Designing a small binder for a DUF2175 domain-containing protein

A surface that mixes greasy and charged side chains asks a binder to cover the first kind without leaving the second unpartnered. The target, a DUF2175 domain-containing protein from Sulfolobales, posed this problem: aromatic Trp8, Phe23 and Phe25 shared the site with Lys29 and a charged helical face bearing Lys90, Glu93, Lys94 and Arg101. All structures and outcomes described here are predictions from a structural model, unverified by experiment.

The target sequence was: MSRPQTKWNCGLCGKPIYWDELFTFMSNKAVVHYTCFKEKASSTSKVDKDVMKVILDSLEDELNKIVVYKQRLSKVNDEEIKKVLDQTEKDAEKNAALFTRLVEKMSNVLG

The starting binder, of 94 residues, was: NAILKELEEVAENMLKQVKENYPDVKVDVEEYEAAVEEISDDELRRLIFGDDDGSPDAMVFGFRLMRLLTEFDPETQIVILYRMLSILRRALAQ

In silico complex, binder last:
Amino acid sequence: MSRPQTKWNCGLCGKPIYWDELFTFMSNKAVVHYTCFKEKASSTSKVDKDVMKVILDSLEDELNKIVVYKQRLSKVNDEEIKKVLDQTEKDAEKNAALFTRLVEKMSNVLG
Amino acid sequence: NAILKELEEVAENMLKQVKENYPDVKVDVEEYEAAVEEISDDELRRLIFGDDDGSPDAMVFGFRLMRLLTEFDPETQIVILYRMLSILRRALAQ
């Protein structure tokens, strides 16, 4: 049994990213496994390990929200509720972009 | 138009990856594009230009586009990506 039909190749490890895995987009337009991003950001951090952990945990929270709210949207038909859930999901995408950029600024994850 | 160039690059990179992963898939874009009715041009334009609460952002576009594409098979993904590129390239030509 295979995962989703299209595999996106991680810009850090070169291996496939499956739909059930967390990923982010780096400013160089590469899609990457979140775990690969976290590992390289941590090992190349320009800031204290505890500070980088706060930023990465915050990014992970937003990436998980995207998944959770997509699932919740599929279970609701009421337009007013859907609008709030949709906006919340869109906000999580914007927040994930902010935290990804912050990680890039405070590490050498881009190389 | 610098942001539209970034969005074009995101879509081009995704198209390159789908073609690399499914090299035997052949799509006549004009014929297949006319047959794919599941996603409206309005929805594609909203992914490109965003909702009215902010400027387009390449990372947000990438999240949303990849989320959309995972719902479809490779042939349909290629068509959607050509449609996105068509919209972006027309916008850049203005």

Every mutation was in the binder, and each mutant was made from, and compared with, the best design so far.

Applied to the starting binder, aspartate in place of Tyr22, proline in place of Arg64 and tyrosine in place of Phe72 were predicted to be very detrimental to binding. The complex could not be modelled reliably. Tyr22 had hydrogen-bonded to the target's Gln5 backbone, Arg64 had paired with its Glu93, and Phe72 had only grazed it. Proline may also have disrupted the fourth helix.

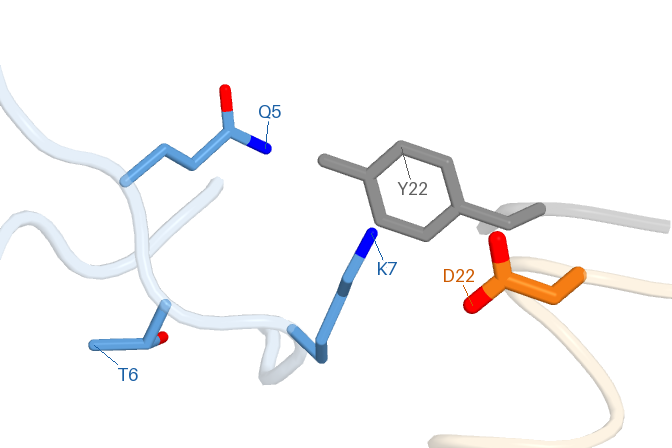
Aspartate in place of Tyr22 near the target's Gln5, Thr6 and Lys7, with the old side chain gray, the new orange and target residues blue. Each close-up shows one of several predicted models, with close polar atoms joined by dashes; the text goes by what most predictions agree on, which may be fewer bonds.

Alanines in place of Val18 and Arg64 compromised the predicted affinity. Val18 had rested on the target's Trp8, and Arg64 on its Lys90 and Glu93. Neither alanine kept a steady contact, probably being too short, and the binder shifted.

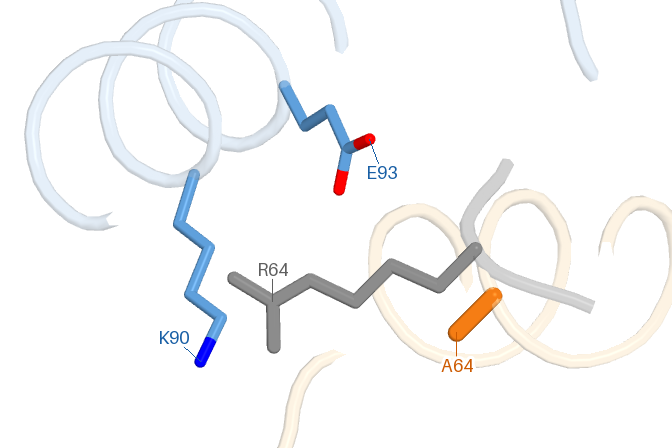
Alanine in place of Arg64, with the target's Lys90 and Glu93.

Serine in place of Met59, tyrosine in place of Arg64 and tryptophan in place of Met66 made the binder bind far worse in the model. No dependable arrangement emerged. Met59 had stretched from the target's Phe25 to its Arg101, and Met66 had covered its Trp8 and Phe23. Lost packing, lost charge or crowding could each have been responsible.

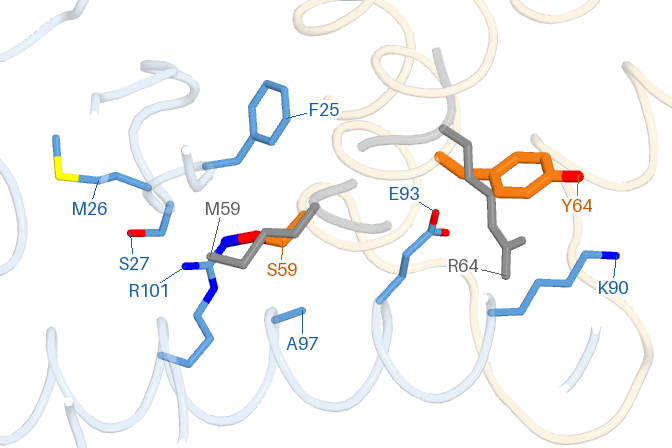
Serine and tyrosine in place of Met59 and Arg64, with target residues including Phe25, Glu93 and Arg101.

Threonine in place of Met84 was predicted to be neutral for binding. Neither side chain, on the fifth helix, touched the target consistently.

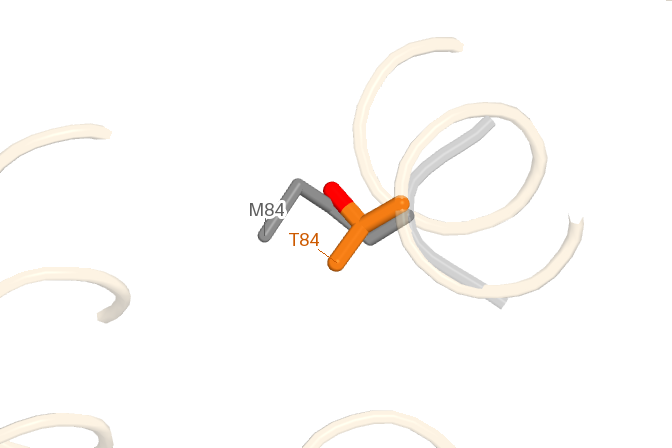
Threonine in place of Met84, with no target residue near enough to draw.

Introduced together, tryptophan in place of Glu9, tyrosine in place of Asn13 and phenylalanine in place of Ala58 conserved the predicted affinity. Trp9 still lay against the target's Lys29, Tyr13 reached its Val31, and Phe58 met its Met26, Ser27 and Lys29. The binder's Val10 lost Lys29, however, and the added bulk brought no evident net gain.

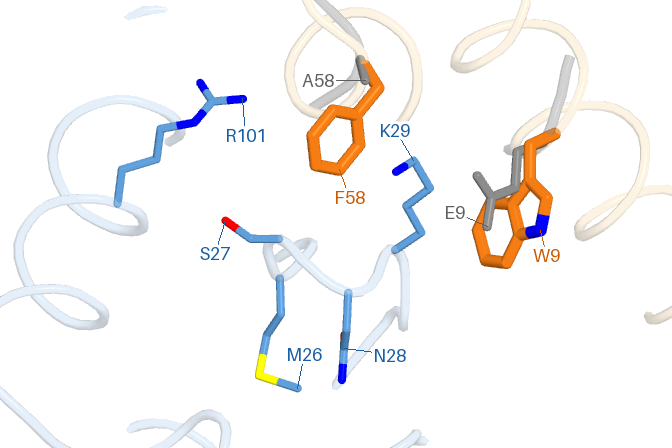
Phenylalanine and tryptophan in place of Ala58 and Glu9, with target residues including Met26, Ser27 and Lys29.

Serine in place of Thr70 and asparagine in place of Gln77 made the binder bind better in the model. Thr70 had only brushed the target's Trp8, whereas the Ser70 backbone hydrogen-bonded to its Gln5. Asn77 kept the hydrogen bond to the target's Thr6, which also gained bonds from the binder's Phe72 backbone. The smaller side chains may have let this target loop settle closer. The mutant became the best design so far.

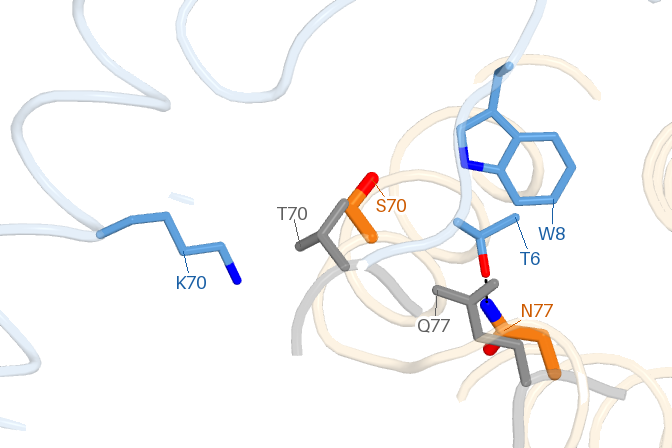
Asparagine and serine in place of Gln77 and Thr70, with the target's Thr6, Trp8 and Lys70.

Phenylalanine in place of Met14, threonine back in place of Ser70 and methionine in place of Asp73 were predicted to be severely detrimental. The binder's placement became uncertain. Met14 had fitted against the target's Trp8 and Phe25, where a rigid ring might crowd, and methionine could not reproduce the salt bridge from Asp73 to the target's Arg3.

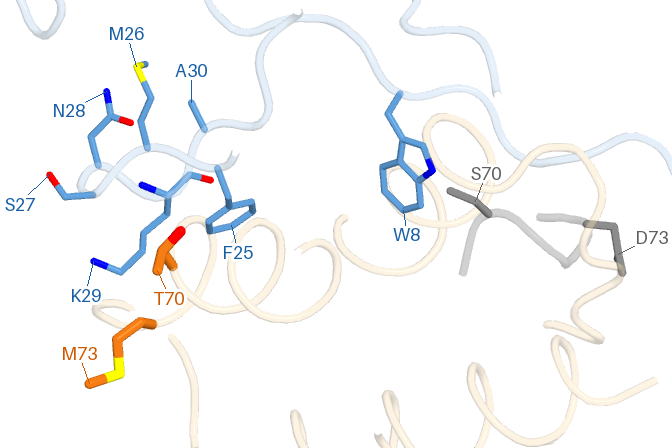
Methionine and threonine in place of Asp73 and Ser70, overlaid on the earlier design's pose, with target residues including Trp8 and Phe25.

Aspartate in place of Glu9 and threonine in place of Phe63 gave a lower predicted affinity. Asp9 still touched the target's Lys29. Phe63 had nestled among the target's Phe23, Thr24, Leu63, Ala96 and Ala97, but threonine scarcely reached the surface, probably leaving this largely hydrophobic patch unfilled.

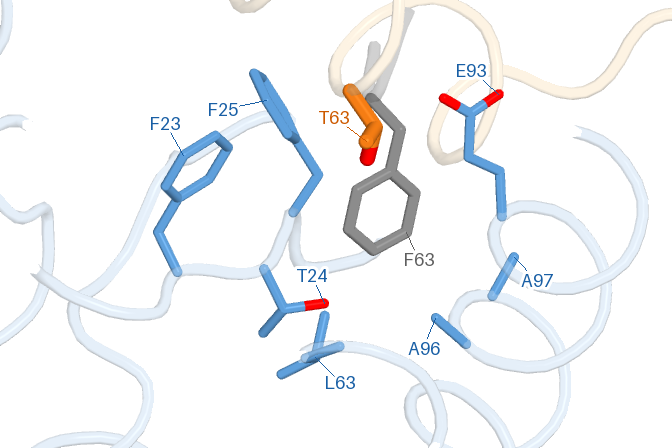
Threonine in place of Phe63, with target residues including Phe23, Leu63 and Ala96.

With alanine in place of Glu31, the binder was expected to bind no differently. The second helix lost its salt bridge to the target's Arg3, which suggested that this pairing contributed little.

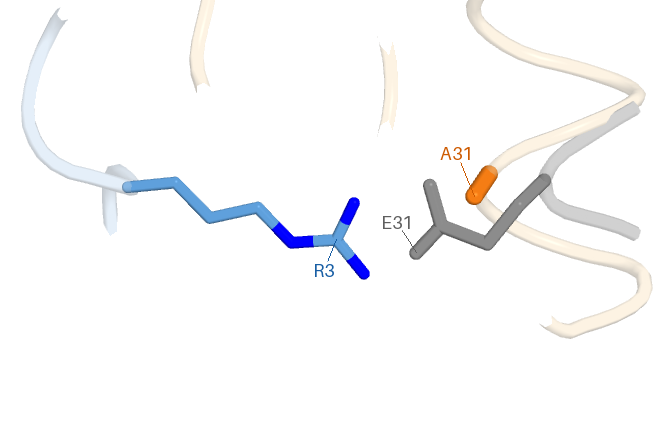
Alanine in place of Glu31, with the target's Arg3.

Phenylalanine in place of Tyr22, histidine in place of Arg64 and tyrosine in place of Pro74 were predicted to harm binding. Lacking a hydroxyl, Phe22 lost the hydrogen bond to the target's Lys7 backbone. His64 offered the target's Glu93 a hydrogen bond instead of a salt bridge. New packing between Tyr74 and Lys7 apparently did not compensate.

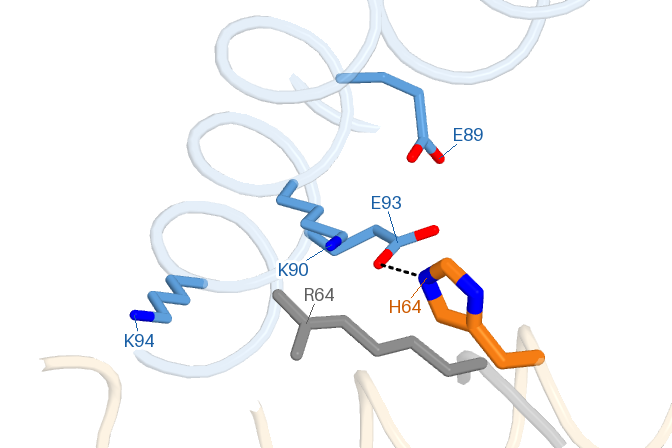
Histidine in place of Arg64, with the target's Glu89, Lys90, Glu93 and Lys94.

Tyrosine in place of Val60 compromised the computed affinity. Valine had packed against the target's Lys94, and the ring reached its Glu93 as well. The binder's Arg64 now sat near the like-charged Lys90 of the target, so the extra bulk may have disturbed the local charge pairing.

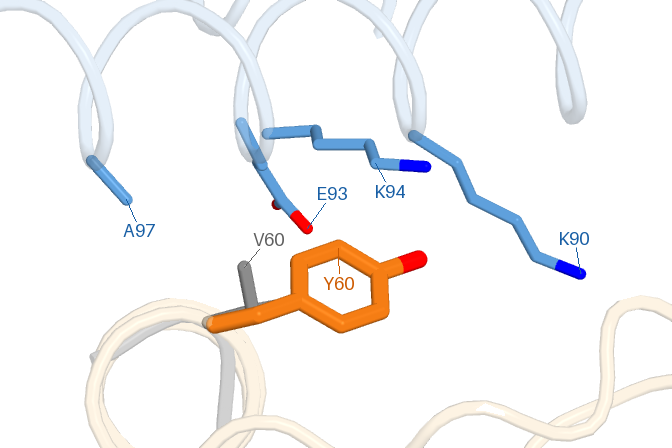
Tyrosine in place of Val60, with the target's Lys90, Glu93, Lys94 and Ala97.

Alanine in place of Val10 and arginine in place of Met66 made modelled binding far worse. Ala10 retained the target's Phe25 and Lys29. Arg66 stayed on the target's Trp8 and Phe23 but lost its Val31, and burying a charge in this greasy patch was the likelier cost.

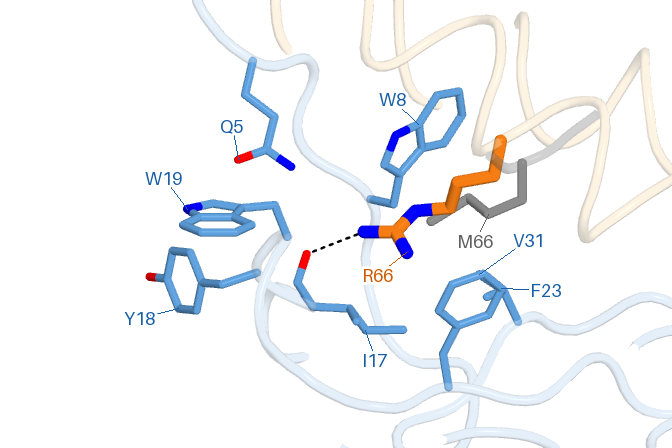
Arginine in place of Met66, with target residues including Trp8, Phe23 and Val31.

Asparagine in place of Glu31 and methionine in place of Arg67 were predicted to be detrimental. Asn31 lost the target's Arg3. Met67 kept the target's Lys70 but exchanged its Phe23 and Ile66 for Trp19, and the binder moved. Since alanine had been tolerated at position 31, losing Arg67 was the more probable cause.

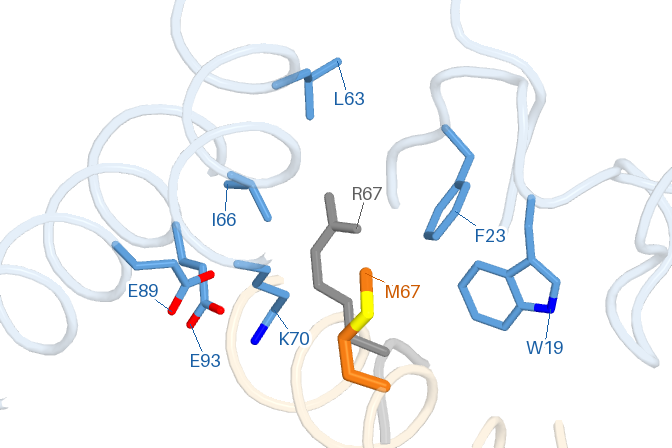
Methionine in place of Arg67, with target residues including Trp19, Phe23, Ile66 and Lys70.

Introduced into the first helix, asparagine in place of Gln17 improved the predicted affinity. Both amides packed on the target's Trp8 and Asn9 and hydrogen-bonded to the Asn9 backbone. The binder's Asn21 now also packed on Asn9, hinting at a snugger fit, although the contacts did not fully explain the gain. This became the best design so far.

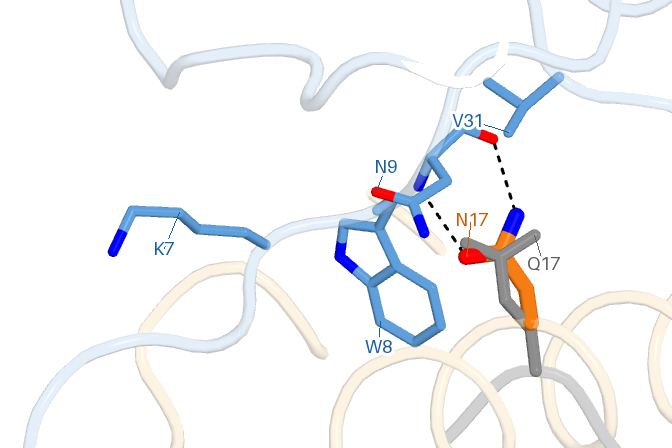
Asparagine in place of Gln17, with the target's Lys7, Trp8, Asn9 and Val31.

Proline in place of Ser55 and serine in place of Gly62 left the binder binding far worse in the model. Ser62 packed on the target's Phe25, which glycine had hardly reached, while loop position 55 had no steady contact before or after. These contacts did not account for the loss, though proline may have strained the loop.

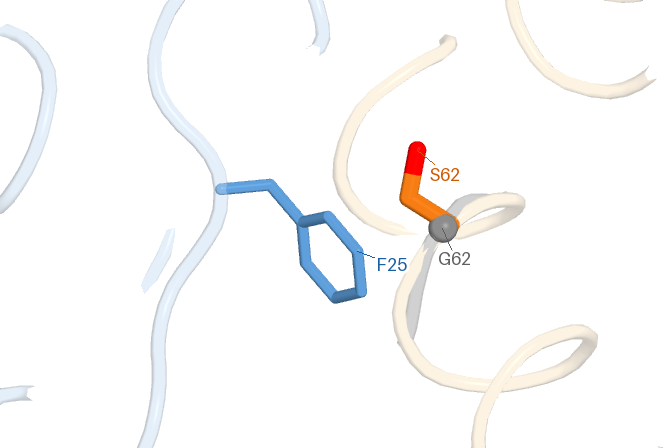
Serine in place of Gly62, with the target's Phe25.

Aspartate in place of Glu9 and glutamine in place of Met59 were predicted to weaken binding. The shorter acid lost its salt bridge to the target's Lys29. Gln59 hydrogen-bonded to the target's Arg101 and Phe25 backbone but gave up its Ala97 and Thr100. The new bonds may not have repaid the cost of stripping water from an amide.

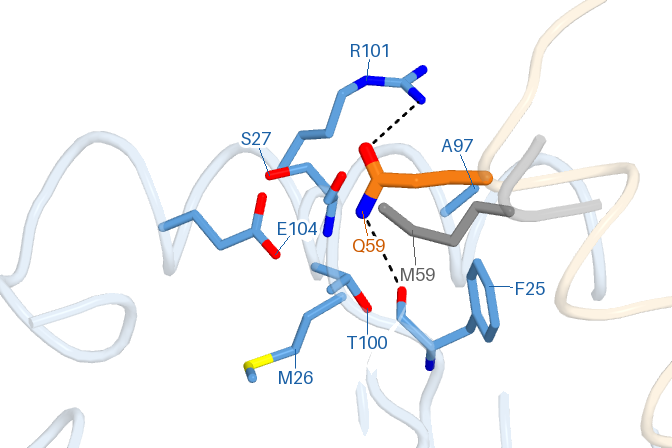
Glutamine in place of Met59, with target residues including Phe25, Ala97, Thr100 and Arg101.

Arginine in place of Tyr22, methionine in place of Phe63 and valine in place of Pro74 sharply reduced the predicted affinity. No convincing complex was obtained. Pro74 had been marginal, but Tyr22 had held the target's Thr6 and Lys7, and Phe63 the patch around its Phe23. Losing either ring could have mattered.

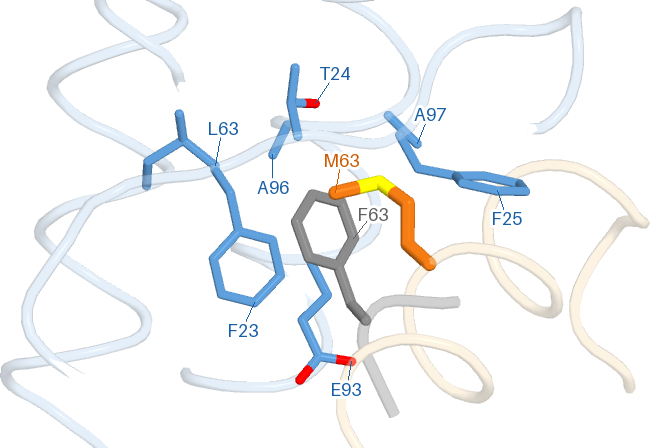
Methionine in place of Phe63, with target residues including Phe23, Leu63 and Ala96.

Leucine in place of Met14, isoleucine in place of Met59 and serine in place of Gly62 made the binder bind better in the model. Leu14 kept the target's Trp8, and Ile59 its Ala97 and Arg101. Both released the target's Phe25, which Ser62 and the binder's Phe63 took up, so the mutations may have worked together. The presence of Ser62 here pointed to Pro55 as the earlier liability. The mutant was kept.

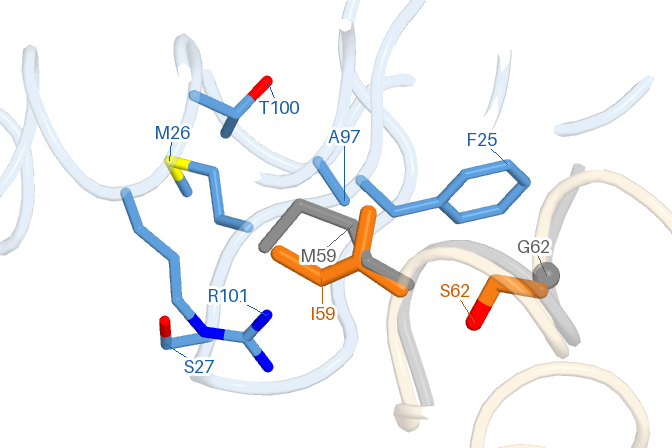
Isoleucine and serine in place of Met59 and Gly62, with target residues including Phe25, Ala97 and Arg101.

This design, carrying Leu14, Asn17, Ile59, Ser62, Ser70 and Asn77, was the best overall. It was predicted to bind far better than the starting binder, with a confidently modelled interface.

Its sequence was: NAILKELEEVAENLLKNVKENYPDVKVDVEEYEAAVEEISDDELRRLIFGDDDGSPDAIVFSFRLMRLLSEFDPETNIVILYRMLSILRRALAQ

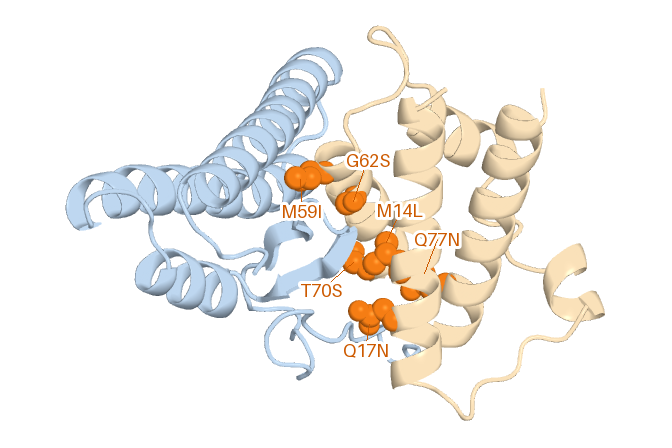
The final complex, with the target pale blue, the binder pale orange and side chains that differ from the start as orange spheres.

Although most positions were tested only in combination, the predictions favored a hydrophobic center: Phe63 against the target's Phe23 and Leu63, Met66 and Leu14 against its Trp8, and Ile59 against its Ala97. Around this center they favored long charged side chains, with Arg64, Arg67 and Glu9 meeting the target's Glu93, Glu89 and Lys29, respectively. Along the target's loop from Arg3 to Asn9, they favored the Tyr22 hydroxyl, the Asp73 charge and compact polar residues at binder positions 17, 70 and 77. They argued against a bulky ring at binder position 60 and, less directly, against charge at 66, polar residues at 59 and 63, and proline at 55 or 64.